Designing a small helical binder for a baseplate wedge subunit

A binder for this site on the baseplate wedge subunit faces a mixed chemical problem. Along a target helix and its neighbouring strand, oily side chains lie among charges and amides. Covering the oily groups is favourable, but a polar group that loses its water needs a new partner.

The target sequence is: MYKDYSEIDEVVTGADAIKNSIRNILLTPRGSLPGKPRFGSDIYKLVFTQLDALTESVAKNYINESLIEYEPRINIENISIRKIEEFNKLIIELSFTYVDTTIATEDAIDSVAISVSL

The starting binder, 83 residues long, is: SESKRERRERFYEKQAKEYYEAAKEKVEKHEPDSADSVGLVLLQIFNYKDALKLALKAYDRVLEEGGDIDYDLREKVYEKLLN

A model of the two together, with the target as the first chain:
């Protein structure tokens, strides 16, 4: 079955599709899509916020809420956040397992790293 | 399959101690402009220790000093405590 991938010669795999979905969810400011006002993340509300234990907890809350809502194909194992102050950049490292065991065994942890420029 | 509520509960159960201690530190230090973040975090772990009462304490301190808060968020904290 062909999808509209005129720039791509192959179908995106299940794991790659999920990782792309995670990136799309976390990099889209919530409220920026007409018709899907709740899609995306609130991580951008932390613009100009210094990262400390409380604001890290707020950021993890934003990330978890978005992924629970819009990416049900994973189980989140860990969220790590750090800020690179020199570039005003948040680095989010998400560790997760796949719900669908045909993609990976249930104990196989995969990860994505997402860079958010505030 | 696991409901959104169950997945949320599982995540916050693992985070509860970390969230609580981070919020408590801010309340004890009387850090300015932290009350809404404290309220947001403690609402997620509403069953953990005195989380909801601690959140209301943070809001009440800001209000006593003439500051401003997210009144909708404070109402959510208060409603959860009553239910």
């Amino acid at each position: 079955m062909y999808k509209d991938y005129s720039e791509i010669d192959e179908v995106v795999t299940g794991a790659d599709a999920i990782k792309n979905s995670i990136r799309n969810i976390l990099l889209t400011p919530r409220g920026s899509l007409p018709g899907k006002p709740r899609f995306g993340s609130d991580i951008y509300k932390l613009v100009f916020t210094q990262l400390d234990a409380l604001t890290e907890s707020v950021a993890k809350n934003y990330i978890n809420e978005s992924l629970i809502e819009y990416e049900p194909r994973i189980n989140i194992e860990n969220i790590s956040i750090r800020k690179i102050e020199e570039f005003n950049k948040l680095i989010i490292e998400l560790s997760f397992t796949y719900v669908d065991t045909t993609i990976a065994t249930e104990d196989a942890i995969d990860s994505v790293a997402i860079s958010v420029s505030l | 399959s696991e409901s959104k509520r169950e997945r949320r509960e599982r995540f916050y159960e693992k985070q509860a101690k970390e969230y609580y201690e981070a919020a408590k530190e801010k309340v004890e230090k009387h850090e300015p402009d932290s009350a809404d973040s404290v309220g947001l975090v403690l609402l997620q772990i509403f069953n953990y220790k005195d989380a909801l009462k601690l959140a209301l304490k943070a809001y009440d301190r800001v209000l006593e000093e003439g500051g401003d808060i997210d009144y909708d968020l404070r109402e959510k904290v208060y409603e959860k405590l009553l239910n």

All structures and outcomes here are computed rather than measured, and each effect reflects how a predicted interface is rated.

Initially, the binder's first helix runs along the site, while its second helps cover target Leu54 and Val58. Each mutant is made from, and compared with, the best binder so far, called the working design. Replacements are always in the binder.

Had the binder carried Gln15Met, Ser37Tyr and Asp68Ser, would it be predicted to hold the target more firmly?

Result: No, far less firmly, and no reliable pose emerges. Binder Ser37 originally rests against target Leu54, where a tyrosine ring may not fit. Binder Gln15 only grazes target Lys60 and binder Asp68 has no steady contact, but neither replacement can be cleared.

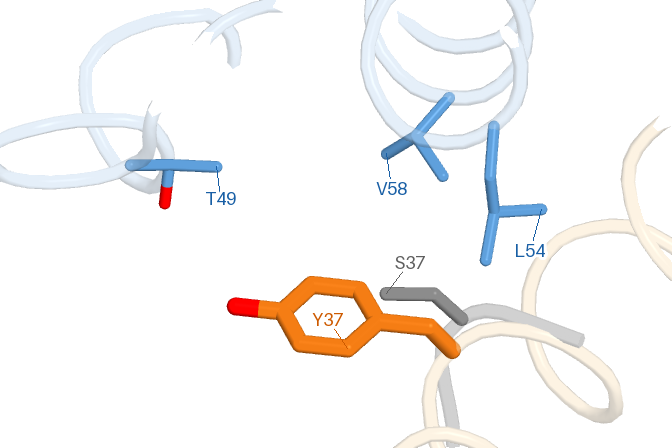
Ser37Tyr is overlaid on the earlier pose, with the old side chain gray, the new one orange, and target Thr49, Leu54 and Val58 blue. The close-ups each come from a single predicted structure, whose polar contacts are dashed; the text goes by what most predictions agree on, which may be fewer bonds.

Do Arg7Phe, Arg10Leu and Val41Met favour or disfavour predicted binding?

Result: They strongly disfavour it, leaving the binder's placement uncertain. The oily newcomers cannot reproduce the arginines' hydrogen bonds to target Asn75 and the backbone of target Ile74. Methionine may also crowd the spot where binder Val41 meets target Leu54, Ser57 and Val58.

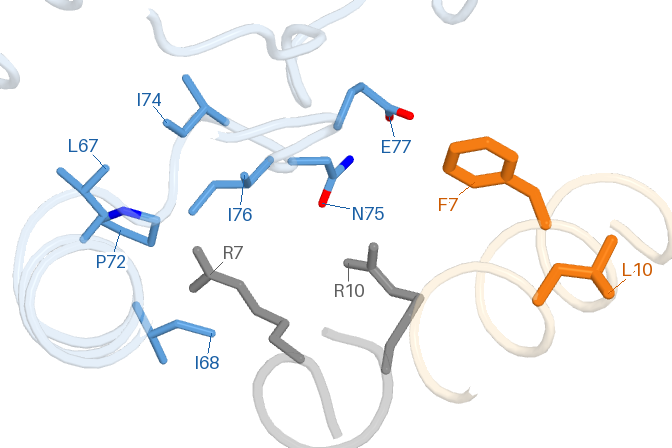
Arg7Phe and Arg10Leu are overlaid on the earlier pose near target Pro72, Ile74 and Asn75.

What is the net effect on modelled binding of Glu65Asn and Lys76Glu, in the third and fourth helices?

Result: A net loss. Neither original residue touches the target steadily. The new Glu76 forms a salt bridge with target Lys45, and the pose shifts. Binder Tyr19 gains contacts, but binder Lys4 and Arg10 lose target Glu69 and Asn75 respectively, apparently a poor exchange.

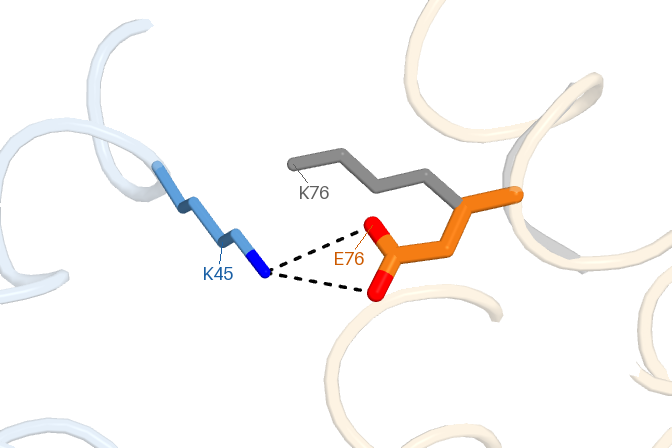
Lys76Glu appears beside target Lys45, with the old binder overlaid on the new pose.

In the model, do Arg10Gln and Glu18Gly tighten or loosen the complex?

Result: They tighten it, and this mutant becomes the working design. Binder position 10 gives up its hydrogen bond to target Asn75. Glycine removes both a salt bridge to target Lys60 and a like-charge approach to target Glu56, while binder Ala22 gains contact with target Leu54. Relieved repulsion or closer packing may help, but neither replacement is tested alone.

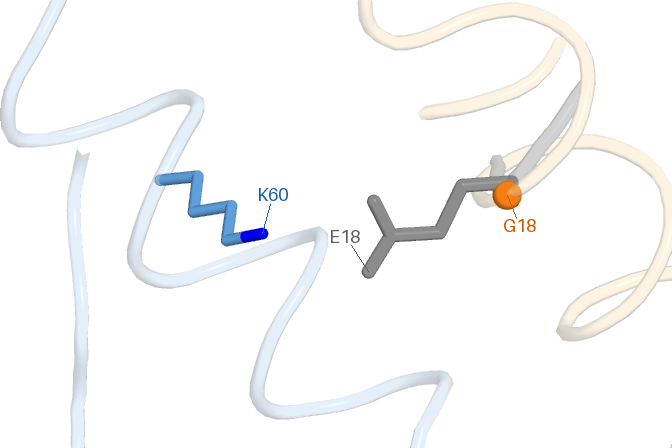
Glu18Gly is shown with target Lys60.

With Ser37Tyr and Gln44Asn in the second helix, would the predicted hold be firmer?

Result: No, it is much weaker, with no dependable pose. Tyrosine again brings bulk beside target Leu54. Binder Gln44 only brushes target Asn61 and Glu65, yet shortening it could also matter.

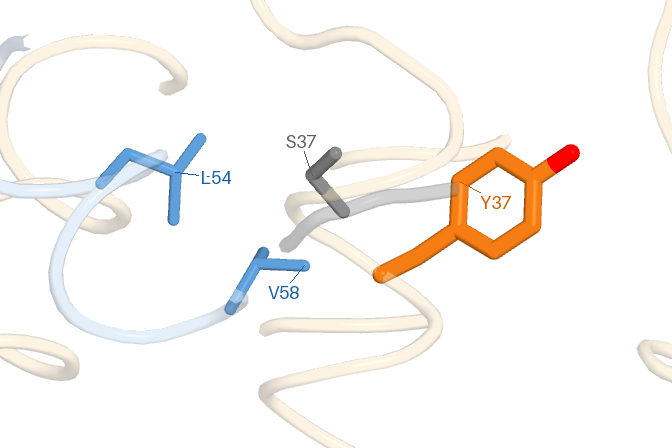
Ser37Tyr is overlaid on the earlier pose beside target Leu54 and Val58.

Is modelled binding favoured or disfavoured by Gly18Glu with Gln44Asn?

Result: It is heavily disfavoured, and the binder cannot be placed with confidence. The starting binder accommodates Glu18, so suspicion falls on Gln44Asn, shared with the previous mutant. The light contacts of binder Gln44 do not explain so large a loss.

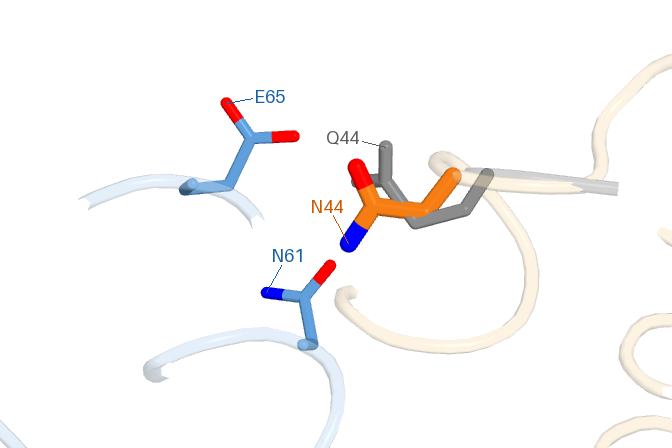
Gln44Asn is overlaid on the earlier pose near target Asn61 and Glu65.

What net change in predicted binding follows from Gln10Arg, Gln15Met and Lys17Pro, all in the first helix?

Result: A net gain, and all three enter the working design. The restored Arg10 hydrogen-bonds to target Asn75 and lies against it. Binder Met15, like the glutamine before it, only skims target Lys60, and its acceptance here makes it a less likely culprit in the first mutant. Binder position 17 has no steady contact before or after. Proline usually strains a helix, and the contacts do not explain why it is tolerated.

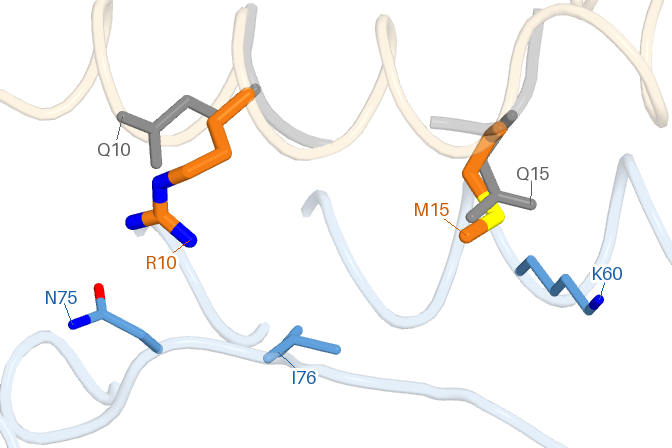
Gln10Arg and Gln15Met are shown with target Lys60, Asn75 and Ile76.

Do Tyr19Asn and Lys26Arg tighten or loosen the computed complex?

Result: They loosen it greatly, despite some new packing elsewhere. Binder Arg26 preserves the salt bridge to target Asp52 and the contact with target Leu54. Binder Asn19 hydrogen-bonds to target Ser57 but loses tyrosine's packing there and its bond to target Asn61, so the missing ring is the likelier cause.

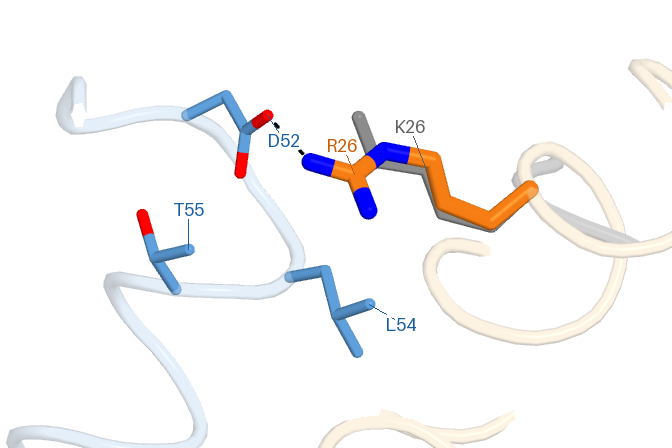
Lys26Arg is shown with target Asp52, Leu54 and Thr55.

Would Lys4Arg, Phe11Asn and Lys14Asp give a firmer predicted grip?

Result: No, a far weaker one, without a settled pose. Binder Phe11 nestles against target Asn64, Ile76 and Ile79, a largely oily patch that asparagine should cover poorly. Aspartate cannot donate the hydrogen bond that binder Lys14 makes to the backbone of target Glu77. Lys4Arg at least keeps a positive charge for target Glu69.

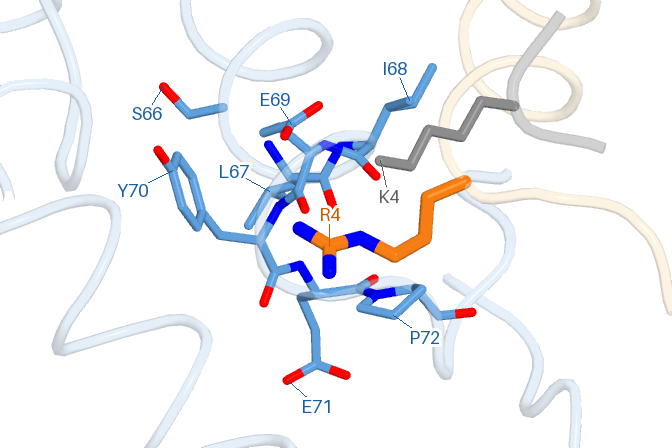
Lys4Arg is overlaid on the earlier pose near target Ile68, Glu69 and Pro72.

Do Tyr12Arg, Lys26Arg and Val38Leu work for or against binding in the model?

Result: Strongly against it, and no trustworthy pose remains. Binder Tyr12 hydrogen-bonds to target Asn61 and Asn64, an arrangement that flexible arginine may not reproduce. The other two replacements enlarge side chains near target Leu54, so the blame cannot be assigned.

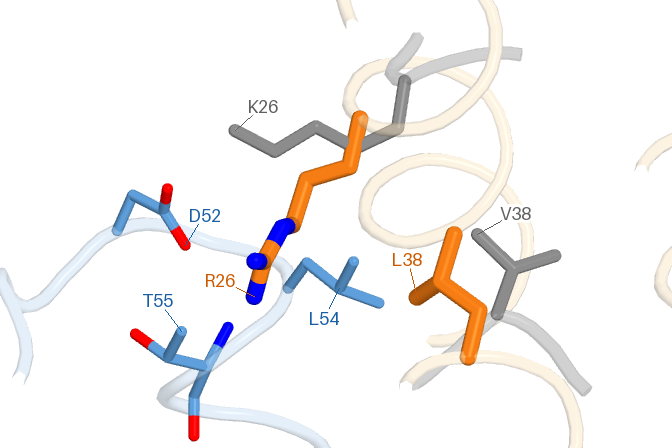
Lys26Arg and Val38Leu are overlaid on the earlier pose beside target Asp52, Leu54 and Thr55.

What is the net effect of Met15Trp and Val41Phe on computed binding?

Result: A large loss, with the pose unresolved. Compact binder Val41 already fits against target Leu54, Ser57 and Val58, and a ring could push these surfaces apart. Tryptophan near target Lys60 may add crowding of its own.

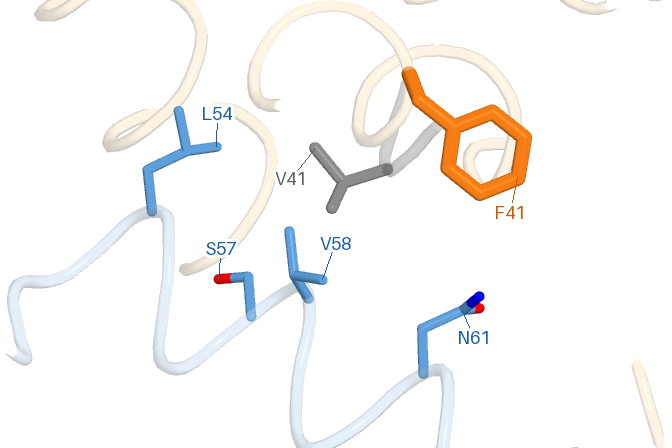
Val41Phe is overlaid on the earlier pose among target Leu54, Ser57, Val58 and Asn61.

Does the modelled complex tighten or loosen with Phe11His and Ala22Met?

Result: It loosens sharply, and no convincing arrangement is found. Histidine brings polarity to target Ile76 and Ile79, while methionine needs room where little binder Ala22 meets target Ala53 and Leu54. Either could be responsible.

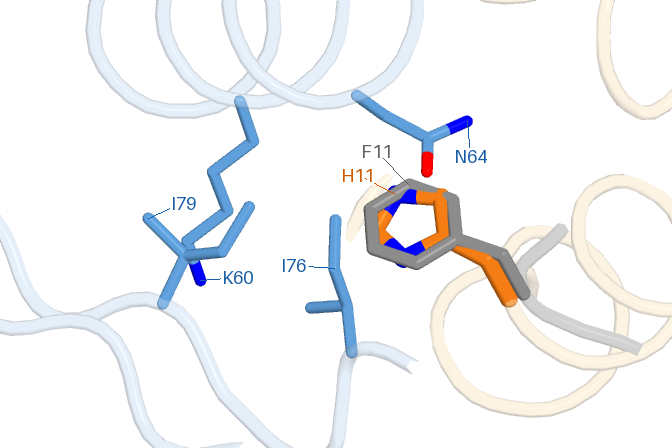
Phe11His is overlaid on the earlier pose near target Asn64, Ile76 and Ile79.

Had Phe11His come with Lys14Arg instead, would the predicted hold exceed that of the working design?

Result: No, it falls far short. Binder His11 hydrogen-bonds to target Asn64 and touches target Ile76, but no longer reaches target Ile79. Binder Arg14 adds contacts along the target strand, while binder Lys4, Tyr19 and Val41 each lose some. Extra hydrogen bonds seem unable to make up for lost nonpolar packing.

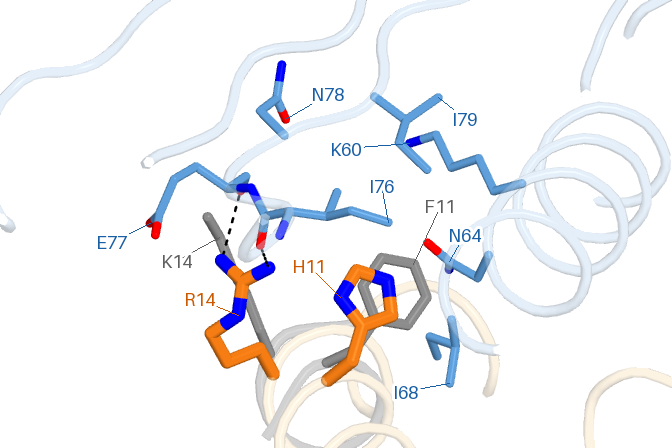
Phe11His and Lys14Arg are shown with target Asn64, Ile76, Glu77 and Ile79.

Are Lys4Gln and Lys14Val expected to favour or disfavour binding?

Result: They disfavour it greatly. Binder Gln4 stays against target Ile68 and bonds to its backbone, but forfeits the salt bridge to target Glu69. Binder Val14 loses the backbone bond to target Glu77, and binder Phe11 slips off target Ile76. Long, positive side chains plausibly suit this acidic region better.

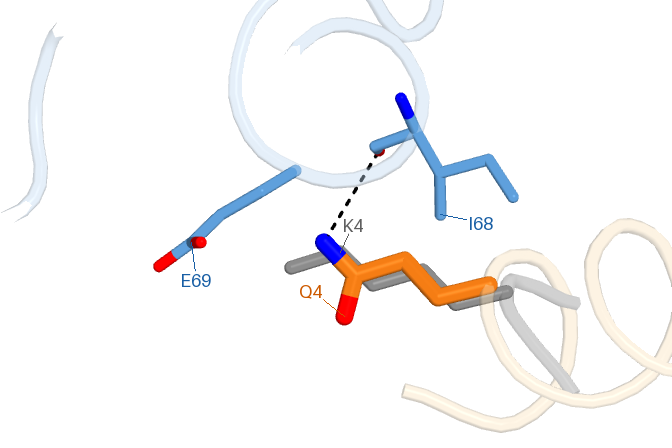
Lys4Gln is shown with target Ile68 and Glu69.

What do Phe11Leu, Tyr19Asn and Ser37Val do to predicted binding overall?

Result: They cause a large net loss, and the pose becomes uncertain. Two binder rings disappear, one facing the target's Ile76 and Ile79 and the other its Ser57, probably leaving gaps. Valine also adds a branch beside target Leu54.

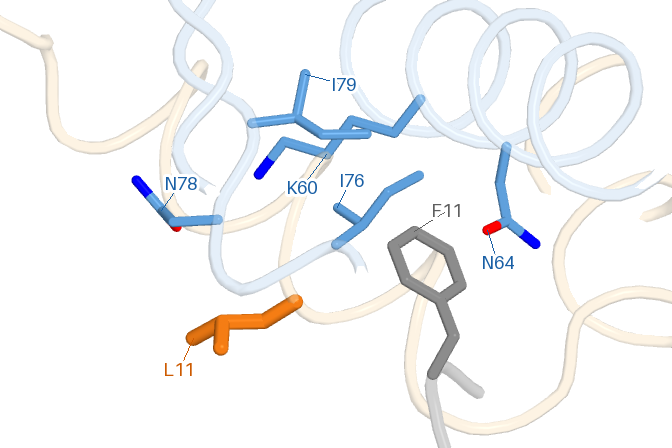
Phe11Leu is overlaid on the earlier pose near target Asn64, Ile76 and Ile79.

In the model, is the complex tighter or looser with Gly18Glu and Asn47Glu?

Result: Tighter, and both join the working design. Binder Glu18 regains its salt bridge to target Lys60, along with its proximity to target Glu56. Binder Met15 settles against that lysine and binder Arg7 bonds to the backbone of target Pro72, although binder Phe11 loses target Ile76. Binder position 47, in a loop, makes no steady contact either way. Since Glu18 leaves in one improved mutant and returns in another, its value may depend on the accompanying replacements.

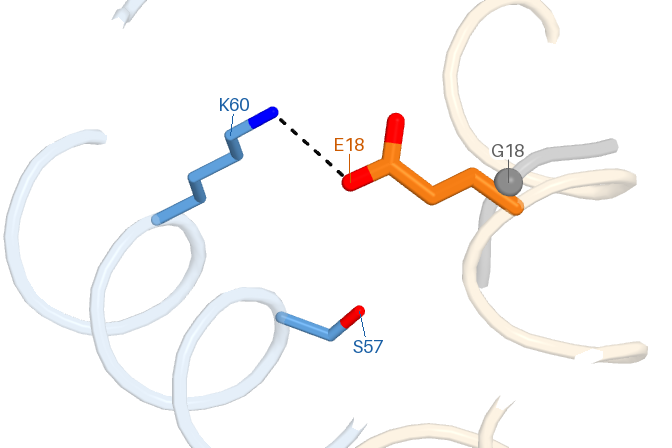
Gly18Glu is shown with target Ser57 and Lys60.

Would Ser37Tyr with Glu65Asn be predicted to hold the target more firmly?

Result: No, far less firmly, with no credible pose. Binder Glu65 has no steady target contact, so crowding by tyrosine at target Leu54 is again the simpler inference, though Glu65Asn also appears in an earlier loss.

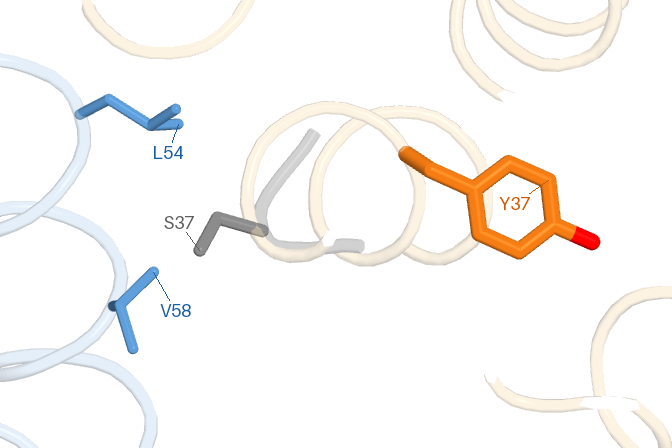
Ser37Tyr is overlaid on the earlier pose next to target Leu54 and Val58.

The best design overall differs from the start by Gln15Met, Lys17Pro and Asn47Glu. Its interface is confidently predicted and rates far better than the original.

Its sequence is: SESKRERRERFYEKMAPEYYEAAKEKVEKHEPDSADSVGLVLLQIFEYKDALKLALKAYDRVLEEGGDIDYDLREKVYEKLLN

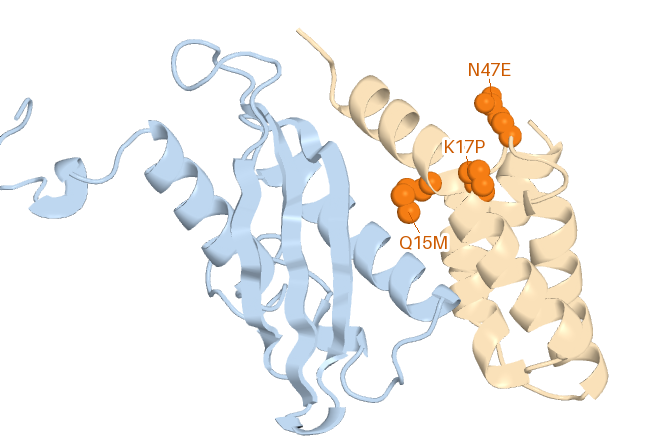
The final complex shows the target in pale blue and the binder in pale orange, with Gln15Met, Lys17Pro and Asn47Glu as orange spheres.

The predictions favour a binder whose first helix carries three aromatic rings: Phe11 against target Asn64 and Ile79, and Tyr12 and Tyr19 hydrogen-bonding around target Asn61 and Ser57. They favour long, positive side chains on either side, with binder Lys4, Arg8 and Lys26 pairing with target Glu69, Glu65 and Asp52, and binder Arg7 and Lys14 bonding to the target backbone. Binder Met15 and Glu18 suit target Lys60 in the best model, though neither is shown to help alone.

Around target Leu54 and Val58, the predictions favour compact binder residues at Ala22, Ser37 and Val41, alongside the oily Leu40. They argue against adding bulk there, giving up the rings or the positive charges at binder positions 4, 7 and 14, and shortening binder Gln44, with the caution that each of these lessons comes from replacements made in combination.